Side-chain recognition between a minibinder and a DUF3775 protein

The target is a DUF3775 domain-containing protein from Alphaproteobacteria: MELTIPLQTVCFIIMKAREYYAKDVVTEPDPGSNPSDDRGTAVLEDHENDAVEQELRSLIANLSVDEQIDLVALMWLGRDDHATEDWEDVRSDAAREHNEHTADYLFGTPLLADYLADGLSILDYSCSDYEANRL

The starting design is a minibinder of 68 residues: SEALEAEYANFSPDAFEFMAQMMMRKIEEAAAELADSDDDDEAEELESEIRSKSRKAQALLKLLKERQ

Predicted structure:
């Protein structure tokens, strides 16, 4: 099987989705400069996430139809815990259901990054080289 | 264009770089497919993609340079 969407594009999407949805890469809770810190009250939907969402929506909108289909199929592969042999059927289903709202659909999926990473792993791909080379 | 620049205005530098590289790869791929195409409708779609991606790459690169 062969992805039309480049691996590095999927990995970039995973990274950005984790930034958008990951609230809780918990480092130490407060190094102690403000013990009664109220920062968490309305911070869940802060406006910096709007910029990351806009970047990712724009990126997804600029993918070809075939790349968008691969992306949805990867997500379903990981979400539904399919086997590698299911790829062609899952992709065929994604192609059949493809429409102009792919970005909205993907962003309605809070576990998008985890599902994409799992789908890549099922197909024996990994983002570890991409993540290592960013630093 | 100004509409594209407004769309990209708040993107991070890594998004500018990644998206510009993505546009350039898509232009190269479309150009290669265009060279092999013998279908007029396919050729027109490929040419339109090249033009669209070129405008987007120009906007992204312009904004990247202006922010440096």
């Amino acid at each position: 099987m062969e992805l039309t969407i480049p691996l590095q594009t999927v990995c970039f999407i995973i990274m950005k989705a984790r930034e958008y949805y990951a609230k809780d890469v918990v480092t130490e809770p407060d190094p102690g400069s403000n013990p009664s810190d109220d920062r968490g009250t309305a911070v869940l939907e802060d406006h910096e996430n709007d910029a990351v969402e806009q970047e990712l929506r724009s990126l997804i909108a600029n993918l070809s139809v075939d790349e968008q289909i691969d992306l949805v199929a990867l997500m379903w592969l990981g979400r539904d815990d399919h086997a590698t042999e299911d790829w062609e059927d899952v992709r065929s289903d994604a192609a059949r259901e493809h429409n102009e709202h792919t970005a909205d659909y993907l962003f309605g999926t809070p576990l998008l990054a985890d599902y994409l990473a799992d789908g890549l792993s099922i197909l024996d791909y990994s983002c570890s080289d991409y993540e290592a080379n960013r630093l | 264009s100004e509409a594209l620049e407004a769309e990209y205005a708040n993107f991070s530098p890594d998004a500018f770089e990644f998206m510009a590289q993505m546009m350039m790869r898509k232009i190269e791929e479309a150009a290669a497919e265009l060279a092999d195409s013998d279908d007029d409708d396919e050729a027109e779609e490929l040419e339109s993609e090249i033009r669209s991606k070129s405008r987007k790459a120009q906007a992204l690169l312009k904004l990247l340079k202006e922010r440096q």

The site is largely helical. One stretch of the target supplies Q8, T9, F12 and K16, and another supplies Q54, E55, S58, L59 and N62, with E67 and R134 adding charged groups. The binder meets this surface mainly through helix 2 and the loop before it, with further hydrogen bonds from helices 1 and 3.

None of these binders has been made or assayed; their structures and binding effects are all computed. Each candidate is built from the current lead, initially the starting design, and compared with it. Substitutions always refer to the binder.

1. E7K reverses the charge of a helix 1 glutamate that hydrogen-bonds to target S58. Predicted affinity decreases, and the starting design is kept. The lysine finds no lasting partner on the target. A carboxylate can accept a hydrogen bond from the serine hydroxyl whereas an ammonium group cannot, which probably accounts for the loss.

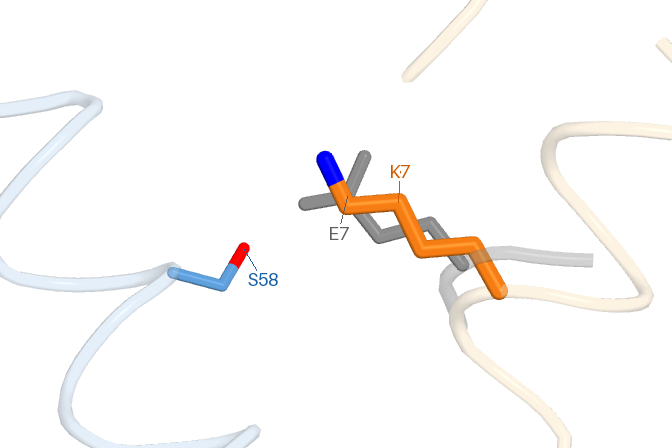
E7K beside target S58, with the old side chain in gray, the new one in orange and the target in blue. Dashes in these pictures mark polar contacts in a single prediction; the text follows the consensus of the predictions, so the two can differ.

2. Q21G removes the side chain of a helix 2 glutamine that has no persistent contact with the target. The candidate is favored by the calculation and becomes the current lead. G21 makes no steady contact either, and glycine usually destabilizes a helix, so neither the contacts nor helix propensity explain the gain.

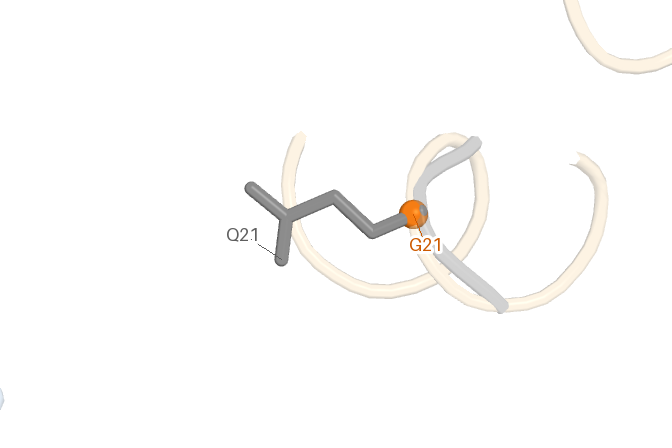
Q21G, with no target residue near enough to be drawn.

3. R25E+D36E alters two positions in helix 2, where R25 grazes target Q8 and T9 and D36 has no regular target partner. The pair is predicted to be neutral and is not adopted. E25 retains a marginal contact with target Q8, while E36 remains unengaged. Tolerance of a charge reversal suggests that position 25 contributes little to recognition.

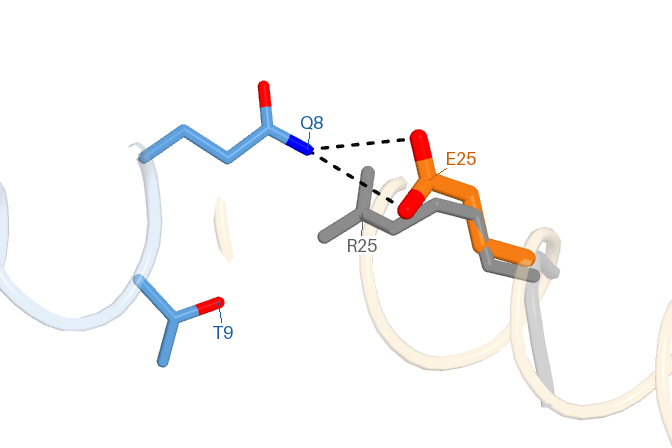
R25E with target Q8 and T9.

4. A15S+K26V replaces two helix 2 residues, an alanine resting against target E55 and a lysine that forms a salt bridge with target E67. This candidate is inferior by the score and is set aside. S15 keeps the packing and adds a hydrogen bond to target E55, and binder M22 gains contact with target N62, but V26 only brushes that asparagine. The lost salt bridge may outweigh the additions, although the two substitutions are not separated here.

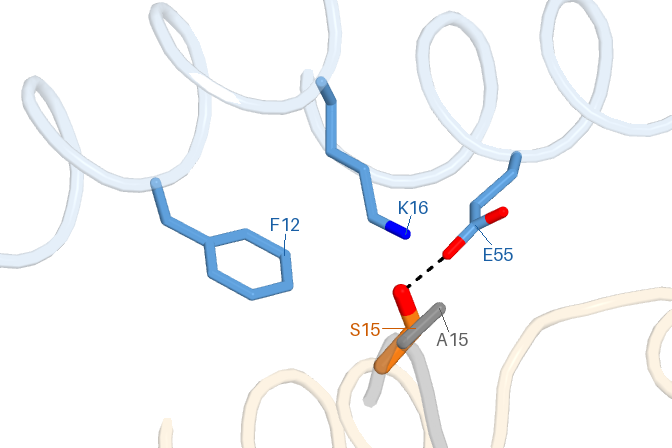
A15S with target F12, K16 and E55.

5. F18T puts a small polar residue in place of the helix 2 phenylalanine that lies against target Q8, T9, F12 and L59. The calculation disfavors it. T18 still reaches target F12 and L59 but gives up Q8 and T9. Elsewhere, binder F11 loses target Q54, while binder M19 and M22 settle against target N62. Threonine seems too small to span the surface that the ring covers.

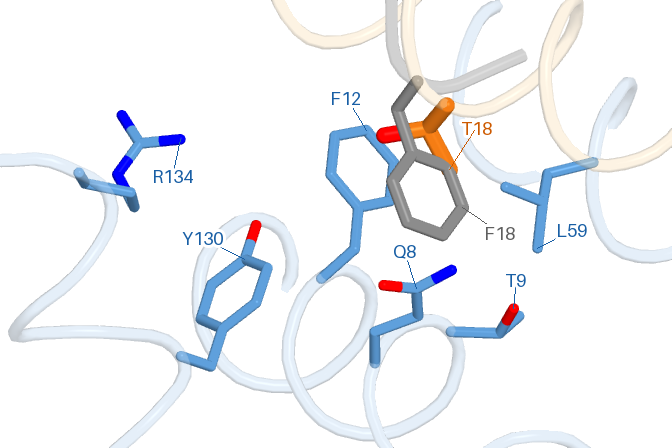
F18T among target Q8, T9, F12, L59, Y130 and R134.

6. R25Q removes the charge from the arginine at the fringe of target Q8 and T9. Predicted affinity is essentially unchanged, so the current lead keeps R25. Q25 has no sustained target contact, again suggesting a peripheral position. Binder D14 regains a salt bridge to target R134, present in the starting design but not in the current lead, without evident net benefit.

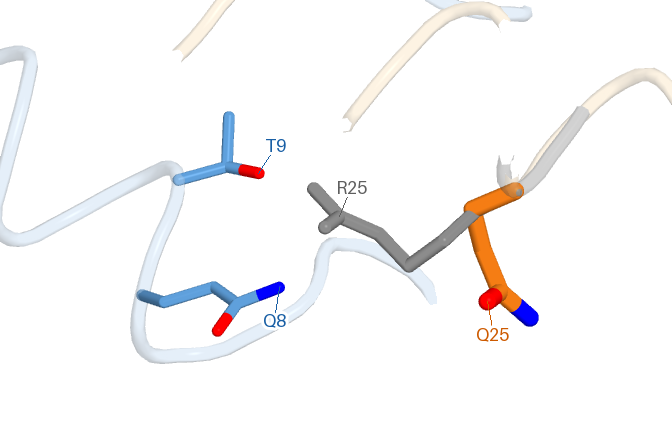
R25Q with target Q8 and T9.

7. K26R+K56Y exchanges the lysine paired with target E67 and a helix 3 lysine that hydrogen-bonds to target N62. The combination is predicted to be strongly deleterious. The binder can no longer be placed reliably on the target, so no new contacts can be assigned. Arginine preserves the charge but changes its geometry, and tyrosine replaces a flexible amine-tipped chain with a bulky ring; either or both could be responsible.

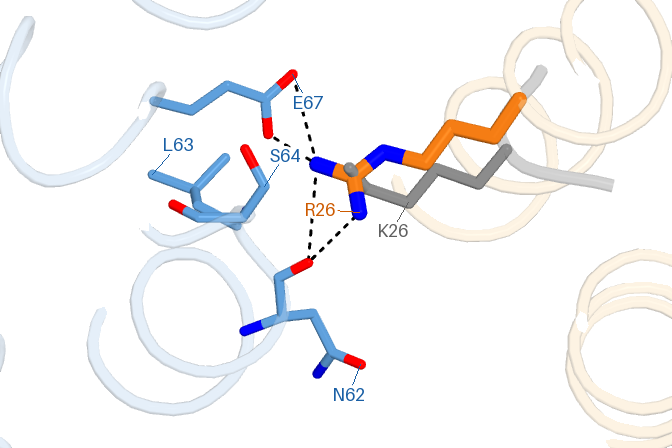
K26R with target N62, L63, S64 and E67.

8. K26N changes only the lysine that bridges to target E67, substituting a short, neutral amide. Predicted affinity decreases. N26 makes just a glancing contact with target N62, and the salt bridge is gone. Because the substitution stands alone, it supports the inference that this position benefits from a positive charge on a chain long enough to reach the target carboxylate.

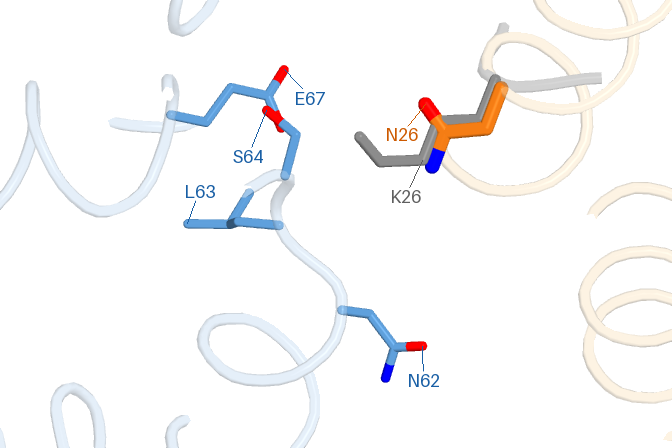
K26N with target N62, L63, S64 and E67.

9. F18V+M22V places valine at two positions a turn apart in helix 2. F18 covers target Q8, T9, F12 and L59, and M22 also leans on that leucine. The candidate is markedly inferior by the score, and no dependable bound arrangement emerges. Shortening both side chains plausibly leaves the target's hydrophobic patch poorly covered, and two β-branched residues may also weaken the helix.

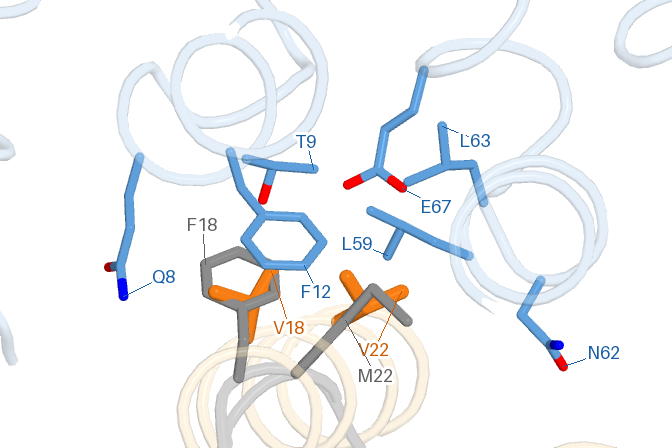
F18V+M22V with target Q8, T9, F12, L59, N62, L63 and E67.

10. F18I+K26M substitutes nonpolar, nonaromatic residues for the ring over target Q8, T9, F12 and L59 and for the lysine paired with target E67. The pair is disfavored by the calculation. I18 holds only target Q8 and F12, and M26 lies against target L63 and S64 with no salt bridge. Binder M22 adds contacts with target N62 and L63. Binder S12 and D14 both release target K16, with D14 turning to target R134. The added packing apparently cannot repay the lost ring and polar links, though the cost cannot be divided between the substitutions.

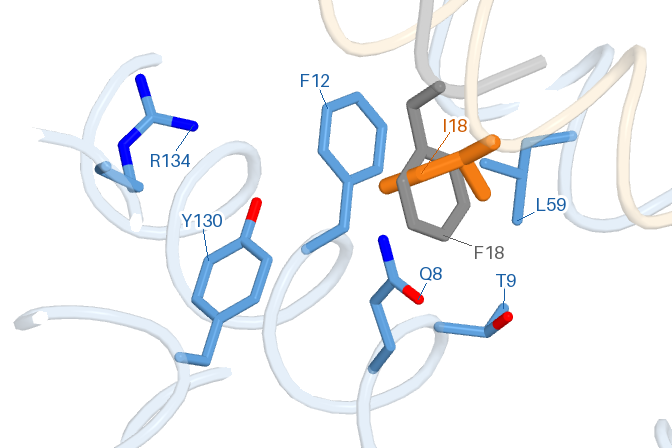
F18I among target Q8, T9, F12, L59, Y130 and R134.

11. F11K+K53H changes the loop phenylalanine that sits against target Q54, E55 and S58, along with a helix 3 lysine that skims target N62. Predicted affinity decreases sharply, and the model yields no trustworthy complex. Loss of F11 is the likelier cause, since a flat ring can cover the methylene groups of polar side chains in a way that lysine may not. A contribution from K53H is not excluded.

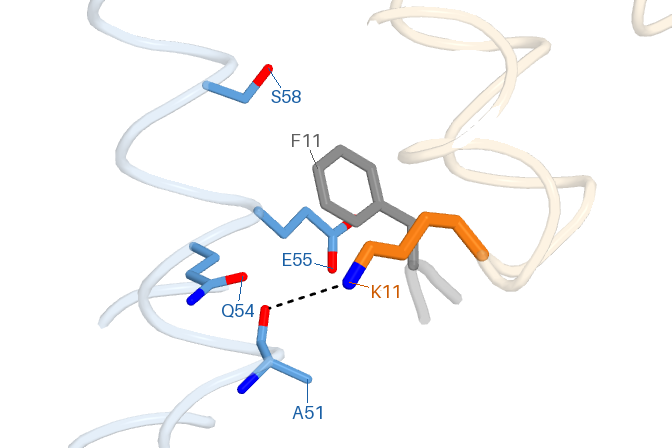
F11K with target A51, Q54, E55 and S58.

12. M23Q replaces a helix 2 methionine that packs against target N62 with a polar residue of similar size. The calculation strongly disfavors the change and leaves the binding geometry unresolved. Although its target partner is polar, position 23 appears to need a nonpolar side chain, perhaps because an amide is costly to strip of water there.

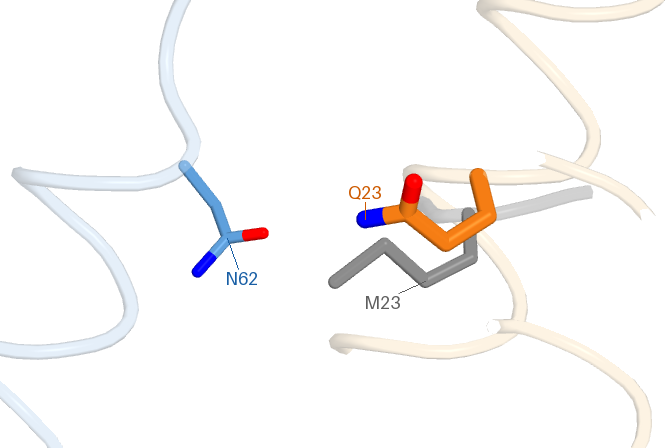
M23Q beside target N62.

13. Y8Q+F11H alters a helix 1 tyrosine in slight contact with target S58 and the loop phenylalanine against target Q54, E55 and S58. The result is far inferior by the score, and the current lead still carries Q21G alone. With no credible placement of the binder, new contacts cannot be read. Histidine is aromatic but smaller and more polar than phenylalanine, so this result and candidate 11 both suggest a need for a hydrophobic ring at position 11, though neither isolates it.

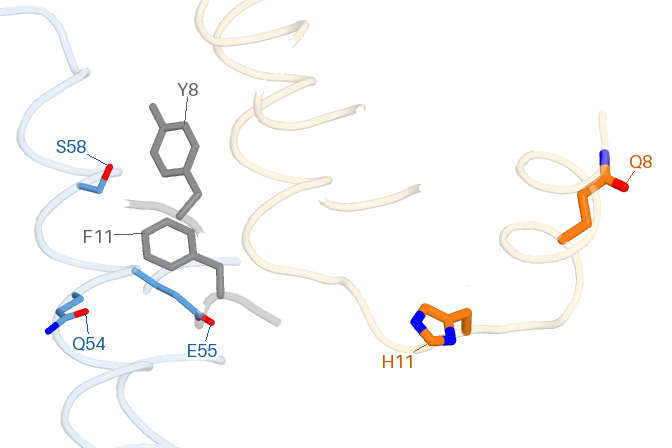
Y8Q+F11H laid onto the earlier design's pose, with target Q54, E55 and S58.

14. I27A+A59V shrinks a side chain in helix 2 and enlarges one in helix 3, neither in steady contact with the target. Predicted affinity increases, and both substitutions join Q21G in the current lead. A27 and V59 also lack target partners, so the contacts offer no explanation. An adjustment of packing within the binder is conceivable, but neither substitution can be credited alone.

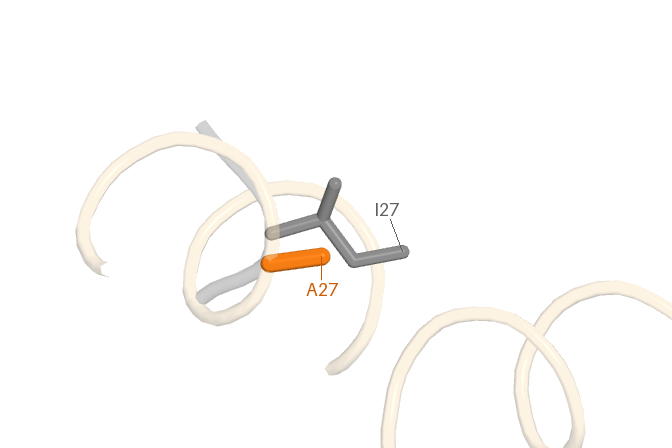
I27A, with no target residue close enough to be shown.

15. E7K is now applied to the new lead, in which E7 still hydrogen-bonds to target S58. In this background it is predicted to be strongly deleterious and is discarded. K7 merely grazes the serine. The direction agrees with candidate 1 and again points to loss of the hydrogen-bond acceptor, although the contacts do not show why the penalty is larger.

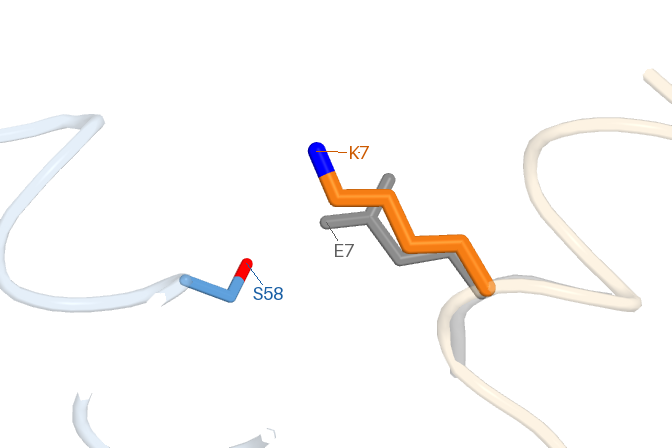
E7K beside target S58.

16. E2A+R51E removes a negative charge from helix 1 and reverses a positive one in helix 3, at positions that do not engage the target. The candidate scores about level with the current lead and is not carried forward. Neither new residue acquires a stable contact, consistent with some freedom of charge at these positions outside the interface.

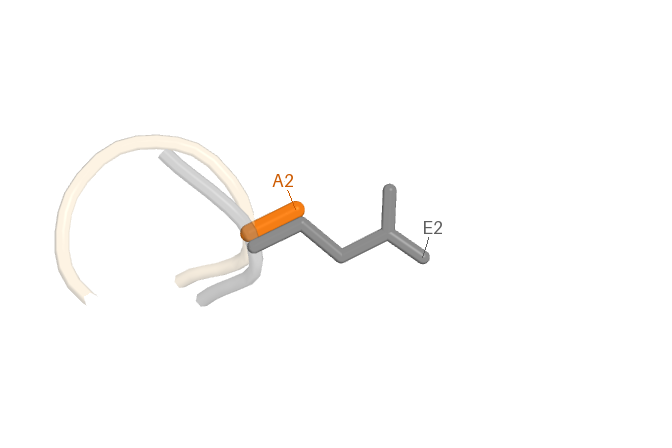
E2A, with no target residue within drawing range.

17. N10Y introduces a large aromatic residue in place of a loop asparagine that lightly contacts target A51 and E55. A large decrease in predicted affinity follows. Y10 touches the same residues just as lightly, so the contacts leave the result unexplained. Asparagine adopts backbone conformations that are less accessible to tyrosine, and it may help shape the loop that presents binder F11 and S12.

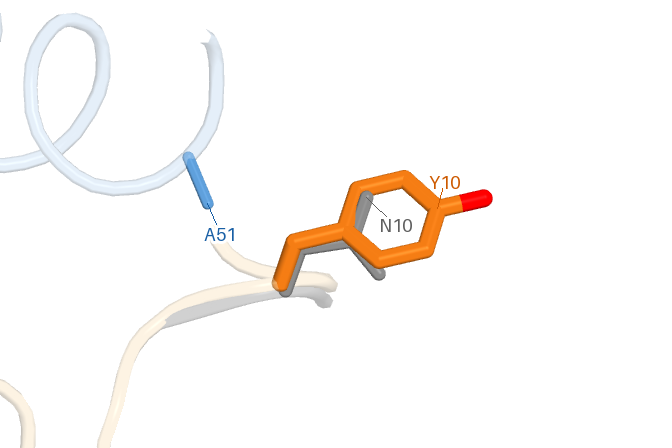
N10Y beside target A51.

18. F18A reduces the side chain lying over target Q8, T9, F12 and L59 to a methyl group. It is heavily disfavored by the calculation. A18 reaches only target F12, and binder E7 loses its hydrogen bond to target S58, although binder M22 gains contact with target N62. Taken with the threonine, valine and isoleucine candidates, this suggests that the breadth of the phenyl ring is what suits the patch.

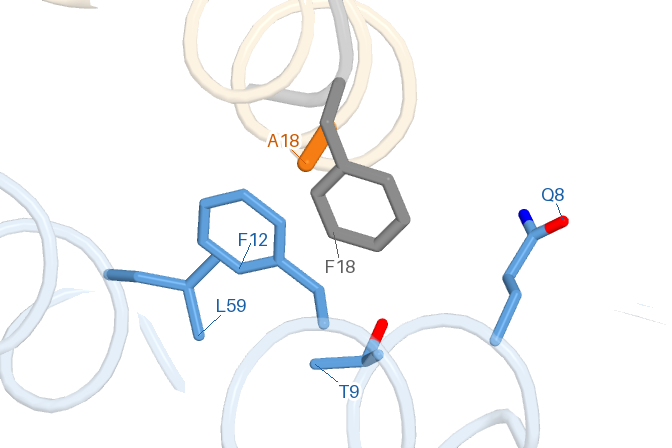
F18A with target Q8, T9, F12 and L59.

19. E7K+S52D combines replacement of the glutamate bonded to target S58 with a change at a helix 3 serine that has no regular target contact. The pair is predicted to be deleterious, and the current lead stands. K7 makes only a faint contact with target S58, as does D52 with target N62. The penalty is smaller than for E7K alone in candidate 15, so S52D may compensate in part, but the hydrogen bond is not restored.

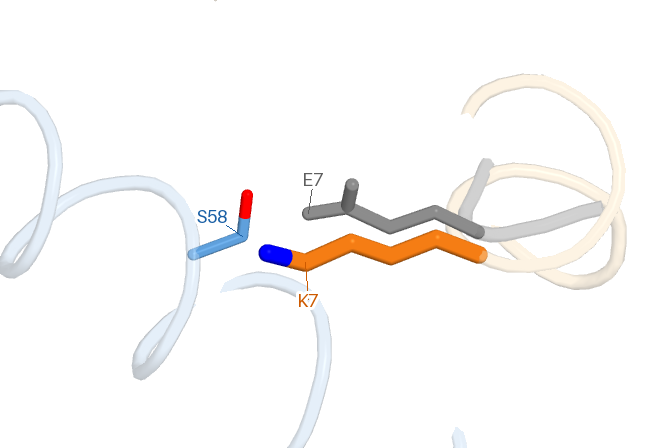
E7K with target S58.

The best design overall is candidate 14, which carries Q21G+I27A+A59V: SEALEAEYANFSPDAFEFMAGMMMRKAEEAAAELADSDDDDEAEELESEIRSKSRKAQVLLKLLKERQ

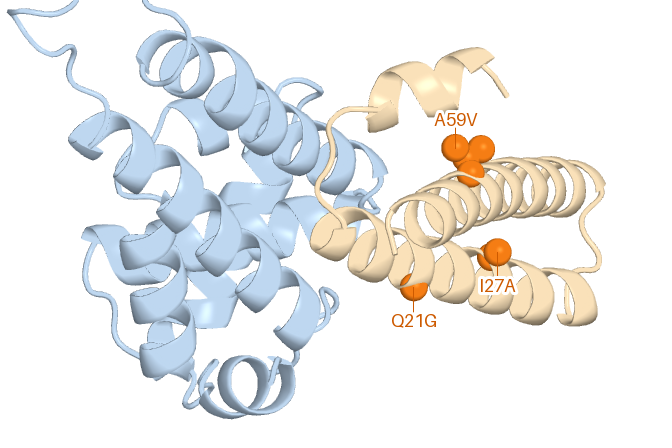
The whole final complex, with the target in pale blue, the binder in pale orange and the side chains that differ from the start as orange spheres.

This design is far superior to the start by the score, and its interface is modelled with confidence. Its contacts are nearly those of the starting design, except that binder K26 also packs against target L63 and binder D14 pairs with target K16 but no longer with R134. None of the retained substitutions makes steady contact with the target, so their predicted benefit is presumably indirect.

For this target, the predictions favor a nonpolar binder face bordered by matched polar groups. A broad aromatic side chain at binder position 18 covers target Q8, T9, F12 and L59, and a second ring at position 11 appears to suit target Q54, E55 and S58. Methionines complete the face, with binder M19 against target S58 and L59, M22 against target L59, and M23 against target N62. At the border, the calculation prefers a hydrogen-bond acceptor such as glutamate at position 7 for target S58, and lysine at position 26 for target E67. The model also retains binder S12 bonded to target K16 and E55, D14 paired with target K16, A15 against target E55 and K56 bonded to target N62, though their individual worth is not established.

The predictions argue against a smaller residue at binder position 18, a polar amide at 23, lysine at 7, loss of the charge at 26, tyrosine at 10 and, less certainly, a more polar residue at 11. Position 25 appears tolerant, as do 2, 36 and 51. What they favor is keeping the contact residues intact and seeking gains in the helices that support them.